An arginine stood out from a helix of the target, a rhodanese-like domain-containing protein, and formed a salt bridge with the light chain of the starting antibody Fv.

Target: MGKALLDRARQRAQLFDVNFAGLVYPSEAWSLFRSGLAALIDVRTSEERKYVGRVPDTQHVPWRAGSNMAINPKFLQQIKGIAPKEAVVLLLSRSGGRSTEATEALAKAGYENAFSVLEGFEGELDNHQQRGTYNGWRYSKLPWIQD

Starting Fv: VH: EVQLVESGGGLVQPGGSLRLSCAASGFTLSSYVMNWVRQAPGKGLEWVGEIKKNVGIITTHYAESVKGRFTISRDDSKNSLYLQMNSLKTEDTAVYYCARLIGFSLDDEDEFGGLAPWGQGTTVTVSS VL: DIVMTQTPLSLSVTPGQPASISCKSSQSLLPFDGKNALNWVLQKPGQSPQRLIYEASKRASGVPDRFSGSGSGTDFTLKISRVEAEDVGVYYCMQEFYLATFGQGTKLEIK

Here is the predicted structure of the unmutated complex.
Amino acid sequence: MGKALLDRARQRAQLFDVNFAGLVYPSEAWSLFRSGLAALIDVRTSEERKYVGRVPDTQHVPWRAGSNMAINPKFLQQIKGIAPKEAVVLLLSRSGGRSTEATEALAKAGYENAFSVLEGFEGELDNHQQRGTYNGWRYSKLPWIQD
Amino acid sequence: EVQLVESGGGLVQPGGSLRLSCAASGFTLSSYVMNWVRQAPGKGLEWVGEIKKNVGIITTHYAESVKGRFTISRDDSKNSLYLQMNSLKTEDTAVYYCARLIGFSLDDEDEFGGLAPWGQGTTVTVSS
Amino acid sequence: DIVMTQTPLSLSVTPGQPASISCKSSQSLLPFDGKNALNWVLQKPGQSPQRLIYEASKRASGVPDRFSGSGSGTDFTLKISRVEAEDVGVYYCMQEFYLATFGQGTKLEIK
Repeated sequence: MGKALLDRARQRAQLFDVNFAGLVYPSEAWSLFRSGLAALIDVRTSEERKYVGRVPDTQHVPWRAGSNMAINPKFLQQIKGIAPKEAVVLLLSRSGGRSTEATEALAKAGYENAFSVLEGFEGELDNHQQRGTYNGWRYSKLPWIQD
Repeated sequence: EVQLVESGGGLVQPGGSLRLSCAASGFTLSSYVMNWVRQAPGKGLEWVGEIKKNVGIITTHYAESVKGRFTISRDDSKNSLYLQMNSLKTEDTAVYYCARLIGFSLDDEDEFGGLAPWGQGTTVTVSS
Repeated sequence: DIVMTQTPLSLSVTPGQPASISCKSSQSLLPFDGKNALNWVLQKPGQSPQRLIYEASKRASGVPDRFSGSGSGTDFTLKISRVEAEDVGVYYCMQEFYLATFGQGTKLEIK
């Protein structure tokens, strides 16, 4: 099951034309994370984790931070402190954008098993500029907590 | 082939301590979420806690009834799981099982989900 | 915590007759990938628990075809099409969606 799931995720790399190992849907990410096969790293801001909510037990390394949302210059250094390059690593953002950027950065740094989580925590915008109405971690009713 | 064997059970007074061991064979214990489950005499199964290793972090969780008193650990070099029980109460009297959560593994493609194997259990009696 | 509620808590069945056990969870165990995180466990008298059903409906290795699981989301059922003497024991549902929890158990006896 785990190998077949990762093989599907790797096939998506070609489909989405990305320069990293692959992409996983939120339910696939939860299955890999809860079973201990992968790290799940939240690359959102501390404020998003606190006020919007977060996945239980995730590690946190923001891809962008501060009032300007500038790229975190210590991102790679902080990831190296968490996970070796051969590890399966899943990156979670709000809707998939930041996690895709961050996953590409990891791949360039030698992470051959880094995956971006599709749809993100909140989901993509719908036709009414709202999130969580048709996809995302919370829409999928996966575990999440809030302070 | 895969097997779990608990040991370390016995009689202990309230307020005492006891350490249970669970030896795994036929699989690498650190690749799986490992669980302790107990069963009081004549009662049902009660989840006690879990330990898992994700990349870069070891996480434990405990049932509210044991939180702060019990600690799960493991020794990967001995392929063994442990349950340290402190401040024991009479309601902790039970048979204690260790069990592997069958989850995603690069080596395990046949079955996914549920607890297997279970050990044979070790009996803890907390009595004056 | 996800609360698992089983009914009935006790069941007495004539050999050859069917049996049915219900399990309800306090929240959905079905993420949108369609895989219910619901398992059934059997504990025969004097034995350790054993895995019976996983993913709500999949039989573990060696489990006879007379055992079947069904249901989705919050409502699950274990059925035994023809109860045999070896089926006596206590049946538990268990969720593994987050922080495993068990139902109270259903004791199956032969009349």

All structures and binding outcomes here were predicted by computer, not measured. Binder residues carry H: (heavy) or L: (light), target residues have no prefix, and numbering is sequential along each chain. Each mutant was built on, and compared with, the template, meaning the best design so far.

## Mutant 1: H:Ile102

It would seem that H:p.Ile102Leu raised predicted affinity, so it entered the template. In CDR-H3, isoleucine had made no lasting contact, whereas leucine grazed Arg34 and Ser35. Moving the side-chain branch outward may have suited this helix, although H:Val33 lost Ser35 and L:Lys35 lost Met1.

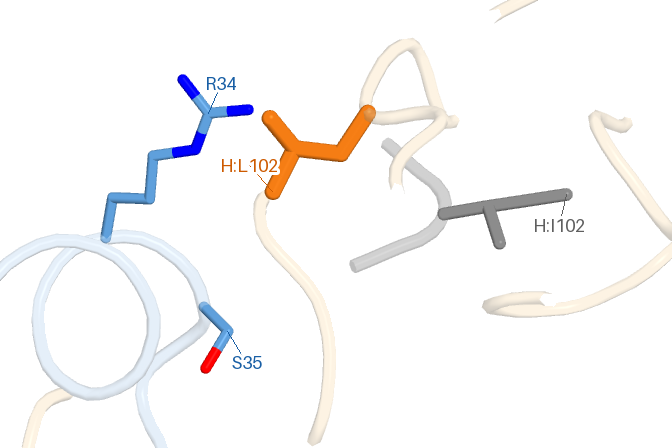
H:p.Ile102Leu is overlaid on the new pose, with the old side chain gray, the new one orange, and target residues Arg34 and Ser35 blue. Only one of the repeated predictions is pictured each time, with dashes for its possible hydrogen bonds; only those that persist from model to model count as bonds in the text.

## Mutant 2: H:Phe104

On this prediction, H:p.Phe104Gln made binding far weaker, and it was dropped. The CDR-H3 ring had rested on Ser35; glutamine lay against Met1 and Leu37 instead, and L:Pro31 lost Leu142. A polar amide was probably a poor partner for those oily side chains.

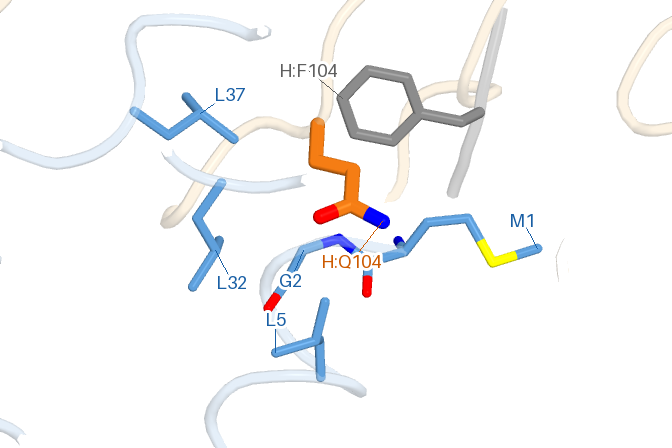
H:p.Phe104Gln is shown with target Met1, Leu5, Leu32 and Leu37.

## Mutant 3: L:Pro31

L:p.Pro31Leu left the Fv a stronger predicted binder and was kept. Proline had leaned on Leu142, while leucine only brushed Ser27, Trp30, Ser31 and Arg34. Its neighbor L:Phe32, however, gained packing against Leu5 and Glu28, suggesting that removing the rigid proline let CDR-L1 settle differently.

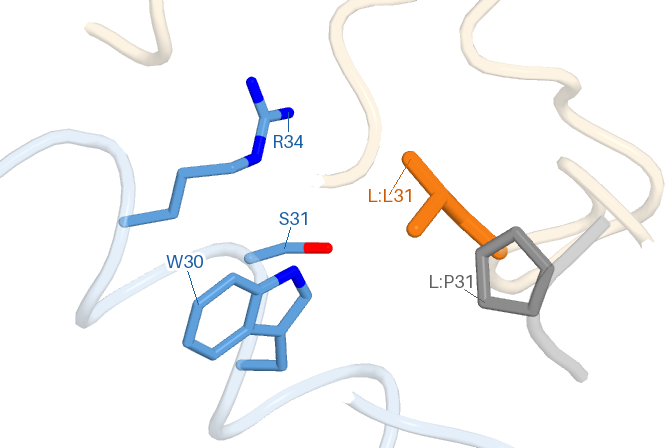
L:p.Pro31Leu is shown with target Trp30, Ser31 and Arg34.

## Mutant 4: H:Leu106

Honestly, the H:p.Leu106Gln mutant looked like a wash in the model, and the template stood. This CDR-H3 leucine had scarcely reached Lys3 and Leu6, so little was probably lost when glutamine made no steady contact. Elsewhere, H:Lys52 gained a hydrogen bond to the Phe33 backbone and H:Val55 lost Ala87.

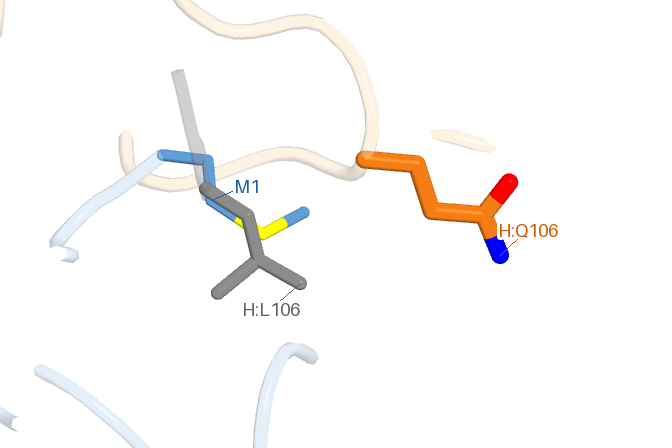
H:p.Leu106Gln is shown with target Met1.

## Mutant 5: H:Val55 and H:Phe104

It would seem that H:p.Val55Ile + H:p.Phe104Leu left computed affinity higher, and both swaps were carried forward. In CDR-H2, isoleucine kept valine's contacts with Ala39, Ala83 and Ala87 and added Ala38. H:Leu104 merely skimmed Ser31, giving up phenylalanine's packing with Met1, Leu5 and Ser31 and its backbone hydrogen bond to Ser35. Fuller coverage of the alanine patch may have outweighed those losses, but neither swap was tested alone.

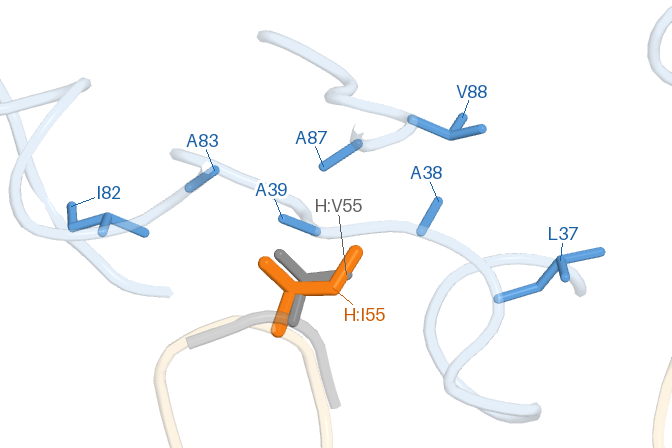
H:p.Val55Ile is shown with target Ala38, Ala39, Ala83 and Ala87.

## Mutant 6: H:Lys52

On this prediction, H:p.Lys52Pro weakened binding greatly, and it was rejected. Lysine had only lightly touched Phe33 and Arg34. The mutant could not be placed reliably on the target, so its contacts were unknown. Proline, which restricts the backbone and lacks an amide hydrogen, may have distorted CDR-H2.

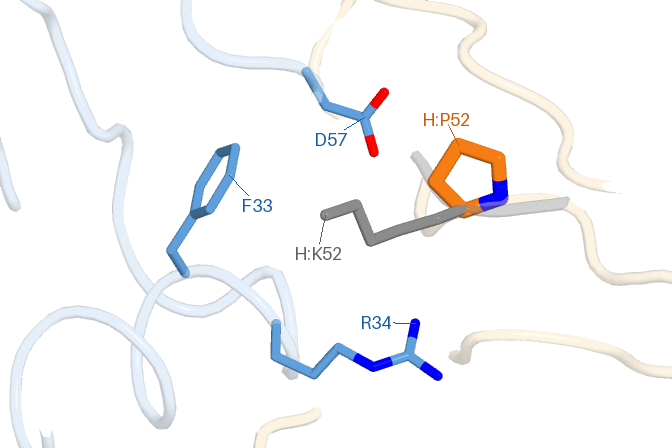
H:p.Lys52Pro is laid onto the earlier pose beside target Phe33, Arg34 and Asp57.

## Mutant 7: H:Phe112

H:p.Phe112Leu left the Fv about as good a binder in the model and was not adopted. The CDR-H3 phenylalanine had no stable partner, while leucine reached Met1. Chain ends are often mobile, which may have limited the value of that contact.

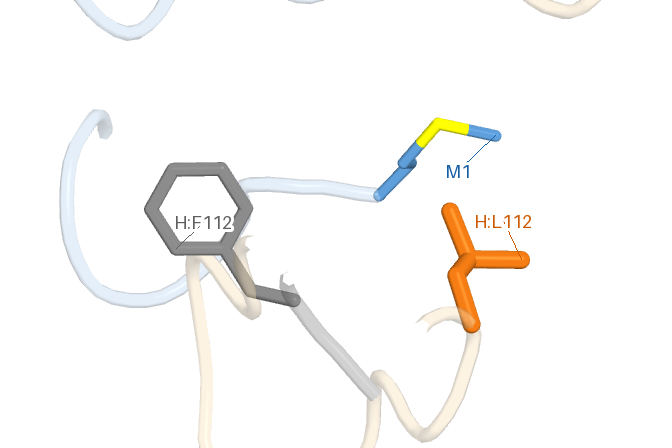
H:p.Phe112Leu is shown with target Met1.

## Mutant 8: H:Ser105

Honestly, the H:p.Ser105Ile mutant looked like a draw for predicted binding, so serine stayed. Neither residue engaged the target steadily from this CDR-H3 position, and the added hydrophobic surface presumably had nothing to cover.

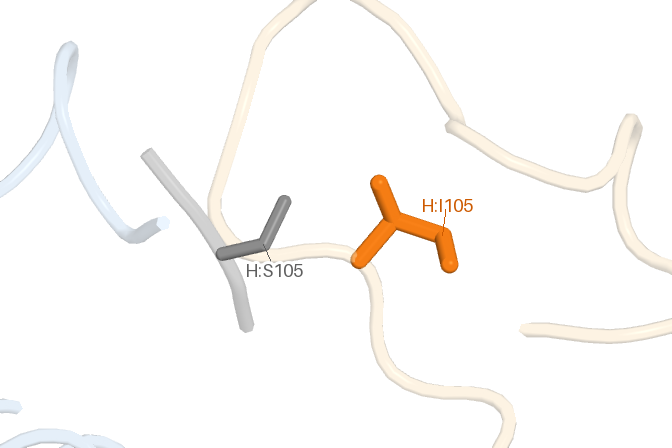
H:p.Ser105Ile is shown with no target residue near enough to draw.

## Mutant 9: H:Glu50 and H:Asn54

It would seem that H:p.Glu50Trp + H:p.Asn54Val left predicted affinity far lower, and this CDR-H2 pair was discarded. Tryptophan forfeited glutamate's salt bridge to Arg34 and found no steady replacement. Valine lay against Phe33 and Ala39 but lacked asparagine's hydrogen bonds to the Phe33 and Ala38 backbones. L:Asp33 also lost its salt bridge to Arg8. New packing by H:Leu104 and L:Leu31 apparently could not repay these polar losses, though the cost of each swap remained unresolved.

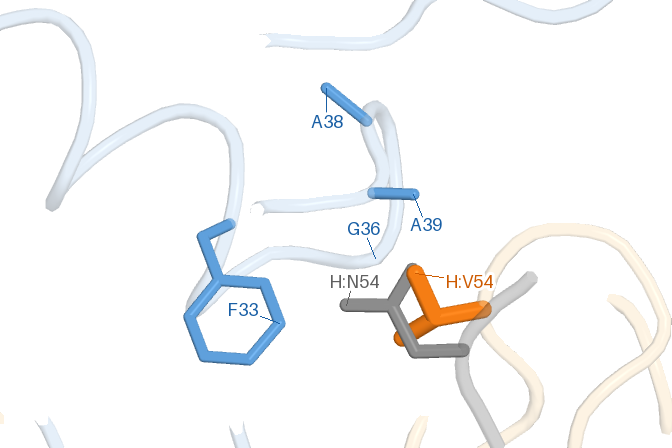
H:p.Asn54Val is shown with target Phe33, Gly36, Ala38 and Ala39.

## Mutant 10: H:Ile55

On this prediction, H:p.Ile55Tyr made binding stronger, and the mutant became the template. Tyrosine still covered Ala38, Ala39 and Ala87, traded Ala83 for Pro84, and added hydrogen bonds to the Leu37 and Val88 backbones. Small alanines can leave the main chain accessible, which probably suited a ring tipped with a hydroxyl. CDR-H3 gained contacts too: H:Leu102 met Arg34, H:Asp108 met Ala4, and H:Leu106 formed a backbone-to-backbone hydrogen bond with Leu5.

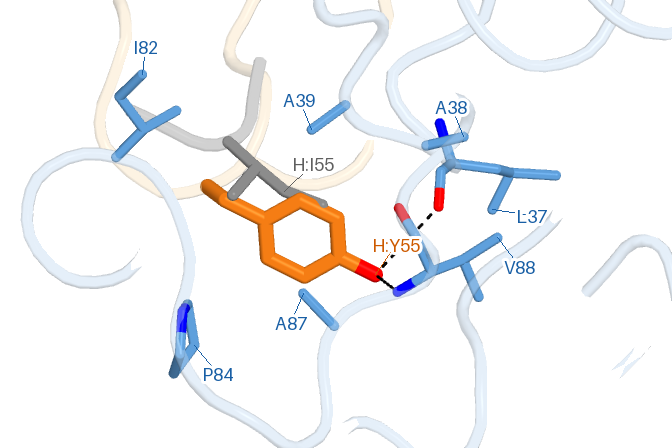
H:p.Ile55Tyr is shown with target Leu37, Ala38, Ala39, Pro84, Ala87 and Val88.

## Mutant 11: H:Asn54

H:p.Asn54Pro left the Fv a much weaker predicted binder and was set aside. Proline still touched Phe33 but lost Gly36 and the hydrogen bonds to the Phe33 and Ala38 backbones. Next door, H:Tyr55 lost its bonds to Leu37 and Val88. Asparagine thus seemed to grip the target while helping to position its neighbor, although proline's rigidity may have added to the damage.

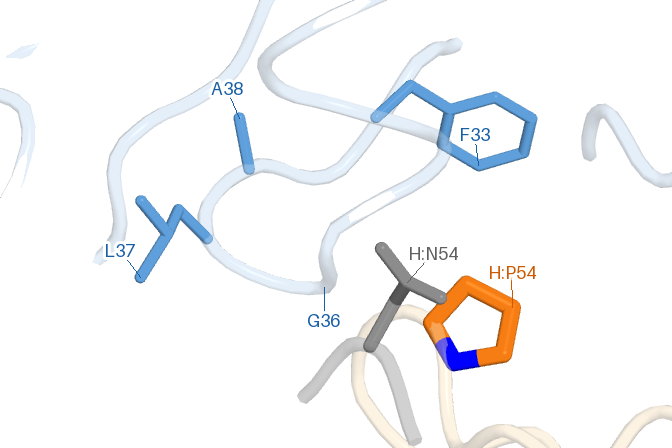
H:p.Asn54Pro is shown with target Phe33, Gly36, Leu37 and Ala38.

## Mutant 12: H:Tyr55 and L:Glu96

Honestly, the H:p.Tyr55Val + L:p.Glu96Leu mutant looked like a long step backward in the model, and the template held. Valine covered the alanine patch without tyrosine's hydrogen bonds. In CDR-L3, leucine preserved the backbone hydrogen bond to Arg34 but lost glutamate's salt bridge and packing there. The H:Leu106 bond to Leu5 also vanished. Both swaps removed polar interactions, so either or both could have caused the decline.

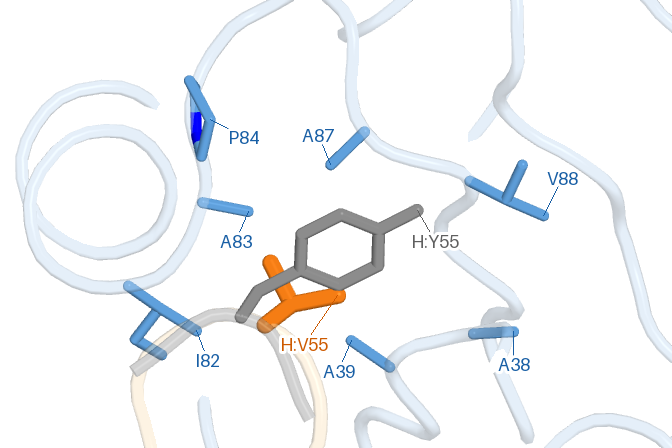
H:p.Tyr55Val is shown with target Ala38, Ala39, Ala83, Pro84 and Ala87.

## Mutant 13: L:Phe97

It would seem that L:p.Phe97Met left modelled affinity about where it was, so phenylalanine remained in CDR-L3. Methionine retained the backbone hydrogen bond to Trp30 and the contact with Pro143 but lost Leu142, while L:Ser28 picked up Lys141. A flexible nonpolar chain apparently could stand in for the ring.

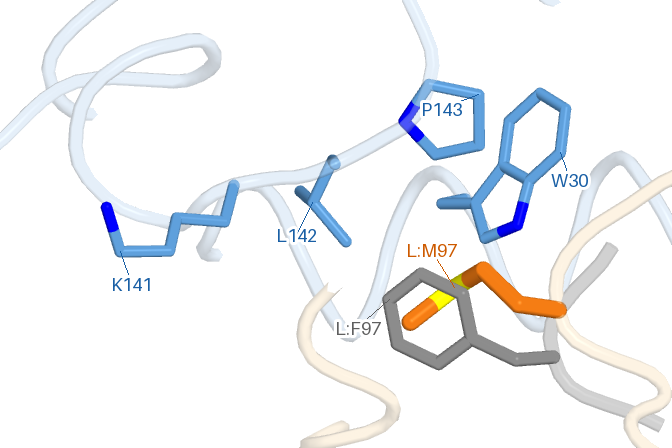
L:p.Phe97Met is shown with target Trp30, Lys141, Leu142 and Pro143.

## Mutant 14: H:Thr59

On this prediction, H:p.Thr59Asn made little difference to binding and was not retained. Both small polar residues rested against Asp57 from CDR-H2, which may explain the tie. Some CDR-H3 contacts, including the H:Leu106 bond to Leu5, disappeared without evident cost.

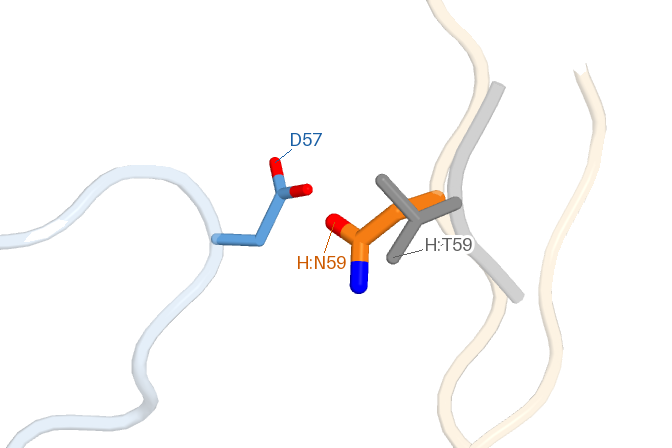
H:p.Thr59Asn is shown with target Asp57.

## Mutant 15: H:Leu106 and L:Phe32

H:p.Leu106Glu + L:p.Phe32Leu left the Fv a far weaker binder in the model, and neither was kept. In this template, H:Leu106 had bonded to Leu5 and nestled against Ser31, Leu32 and Leu37; glutamate hardly reached Leu37. L:Leu32 touched Ser27 in place of the ring's Leu5, Glu28 and Ser31. A charge beside the target's leucines was plausibly unwelcome. Yet glutamine had been tolerated when H:Leu106 was less engaged, and the lost ring could equally have been responsible.

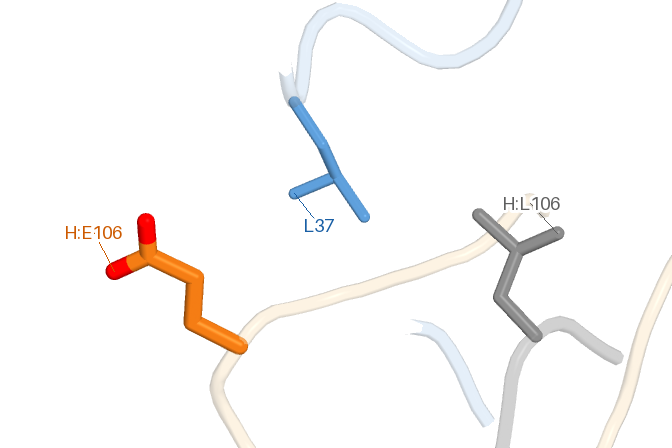
H:p.Leu106Glu is shown with target Leu37.

## Mutant 16: H:Lys52

Honestly, the H:p.Lys52Val mutant looked like a step backward for predicted binding, so lysine stayed. Faint contacts with Phe33, Arg34 and Asp57 dwindled to Arg34 alone, which explained little. H:Tyr55 also lost Pro84, and H:Leu102 lost Arg34 and Ser35, hinting that lysine supported the surrounding loops in a way neither valine nor proline could.

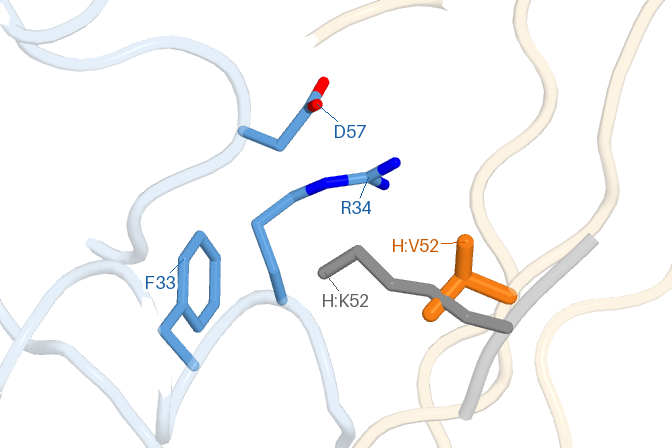
H:p.Lys52Val is shown with target Phe33, Arg34 and Asp57.

## The resulting design

Mutant 10 was the best overall, with a confidently modelled interface and far better predicted binding than the start. It carried H:p.Val55Tyr + H:p.Ile102Leu + H:p.Phe104Leu + L:p.Pro31Leu.

Final Fv: VH: EVQLVESGGGLVQPGGSLRLSCAASGFTLSSYVMNWVRQAPGKGLEWVGEIKKNYGIITTHYAESVKGRFTISRDDSKNSLYLQMNSLKTEDTAVYYCARLLGLSLDDEDEFGGLAPWGQGTTVTVSS VL: DIVMTQTPLSLSVTPGQPASISCKSSQSLLLFDGKNALNWVLQKPGQSPQRLIYEASKRASGVPDRFSGSGSGTDFTLKISRVEAEDVGVYYCMQEFYLATFGQGTKLEIK

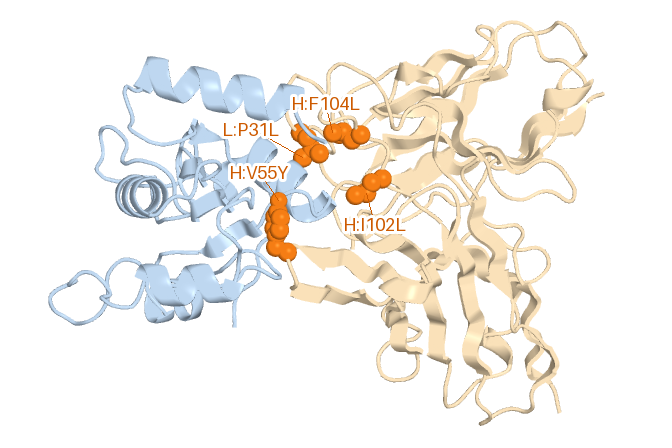
The final complex is shown with the target pale blue, the binder pale orange, and side chains that differ from the start as orange spheres.

## What this target wanted

The predictions favored a CDR-H2 that hydrogen-bonded to the target's backbone, through a small amide at H:Asn54 and a hydroxyl-bearing ring at H:Tyr55 spread over the alanine patch. Around Arg34, the preferred design combined an acid at L:Glu96 with nonpolar packing from H:Leu102. It also retained H:Glu50, although both acids were tested only in paired swaps.

Hydrophobic side chains supplied much of the rest: H:Leu106 by Leu32 and Leu37, L:Phe32 by Leu5, and L:Phe97 and the unvaried L:Tyr98 by Pro143. Lightly engaged positions mattered too, with lysine preferred at H:52 and leucine over proline at L:31.

The predictions disfavored proline at H:52 or H:54, polar glutamine at H:104, and paired swaps that traded salt bridges and hydrogen bonds for nonpolar groups or stripped the packing from H:106 and L:32. Swaps at the loosely involved H:105 and H:112 offered no predicted gain.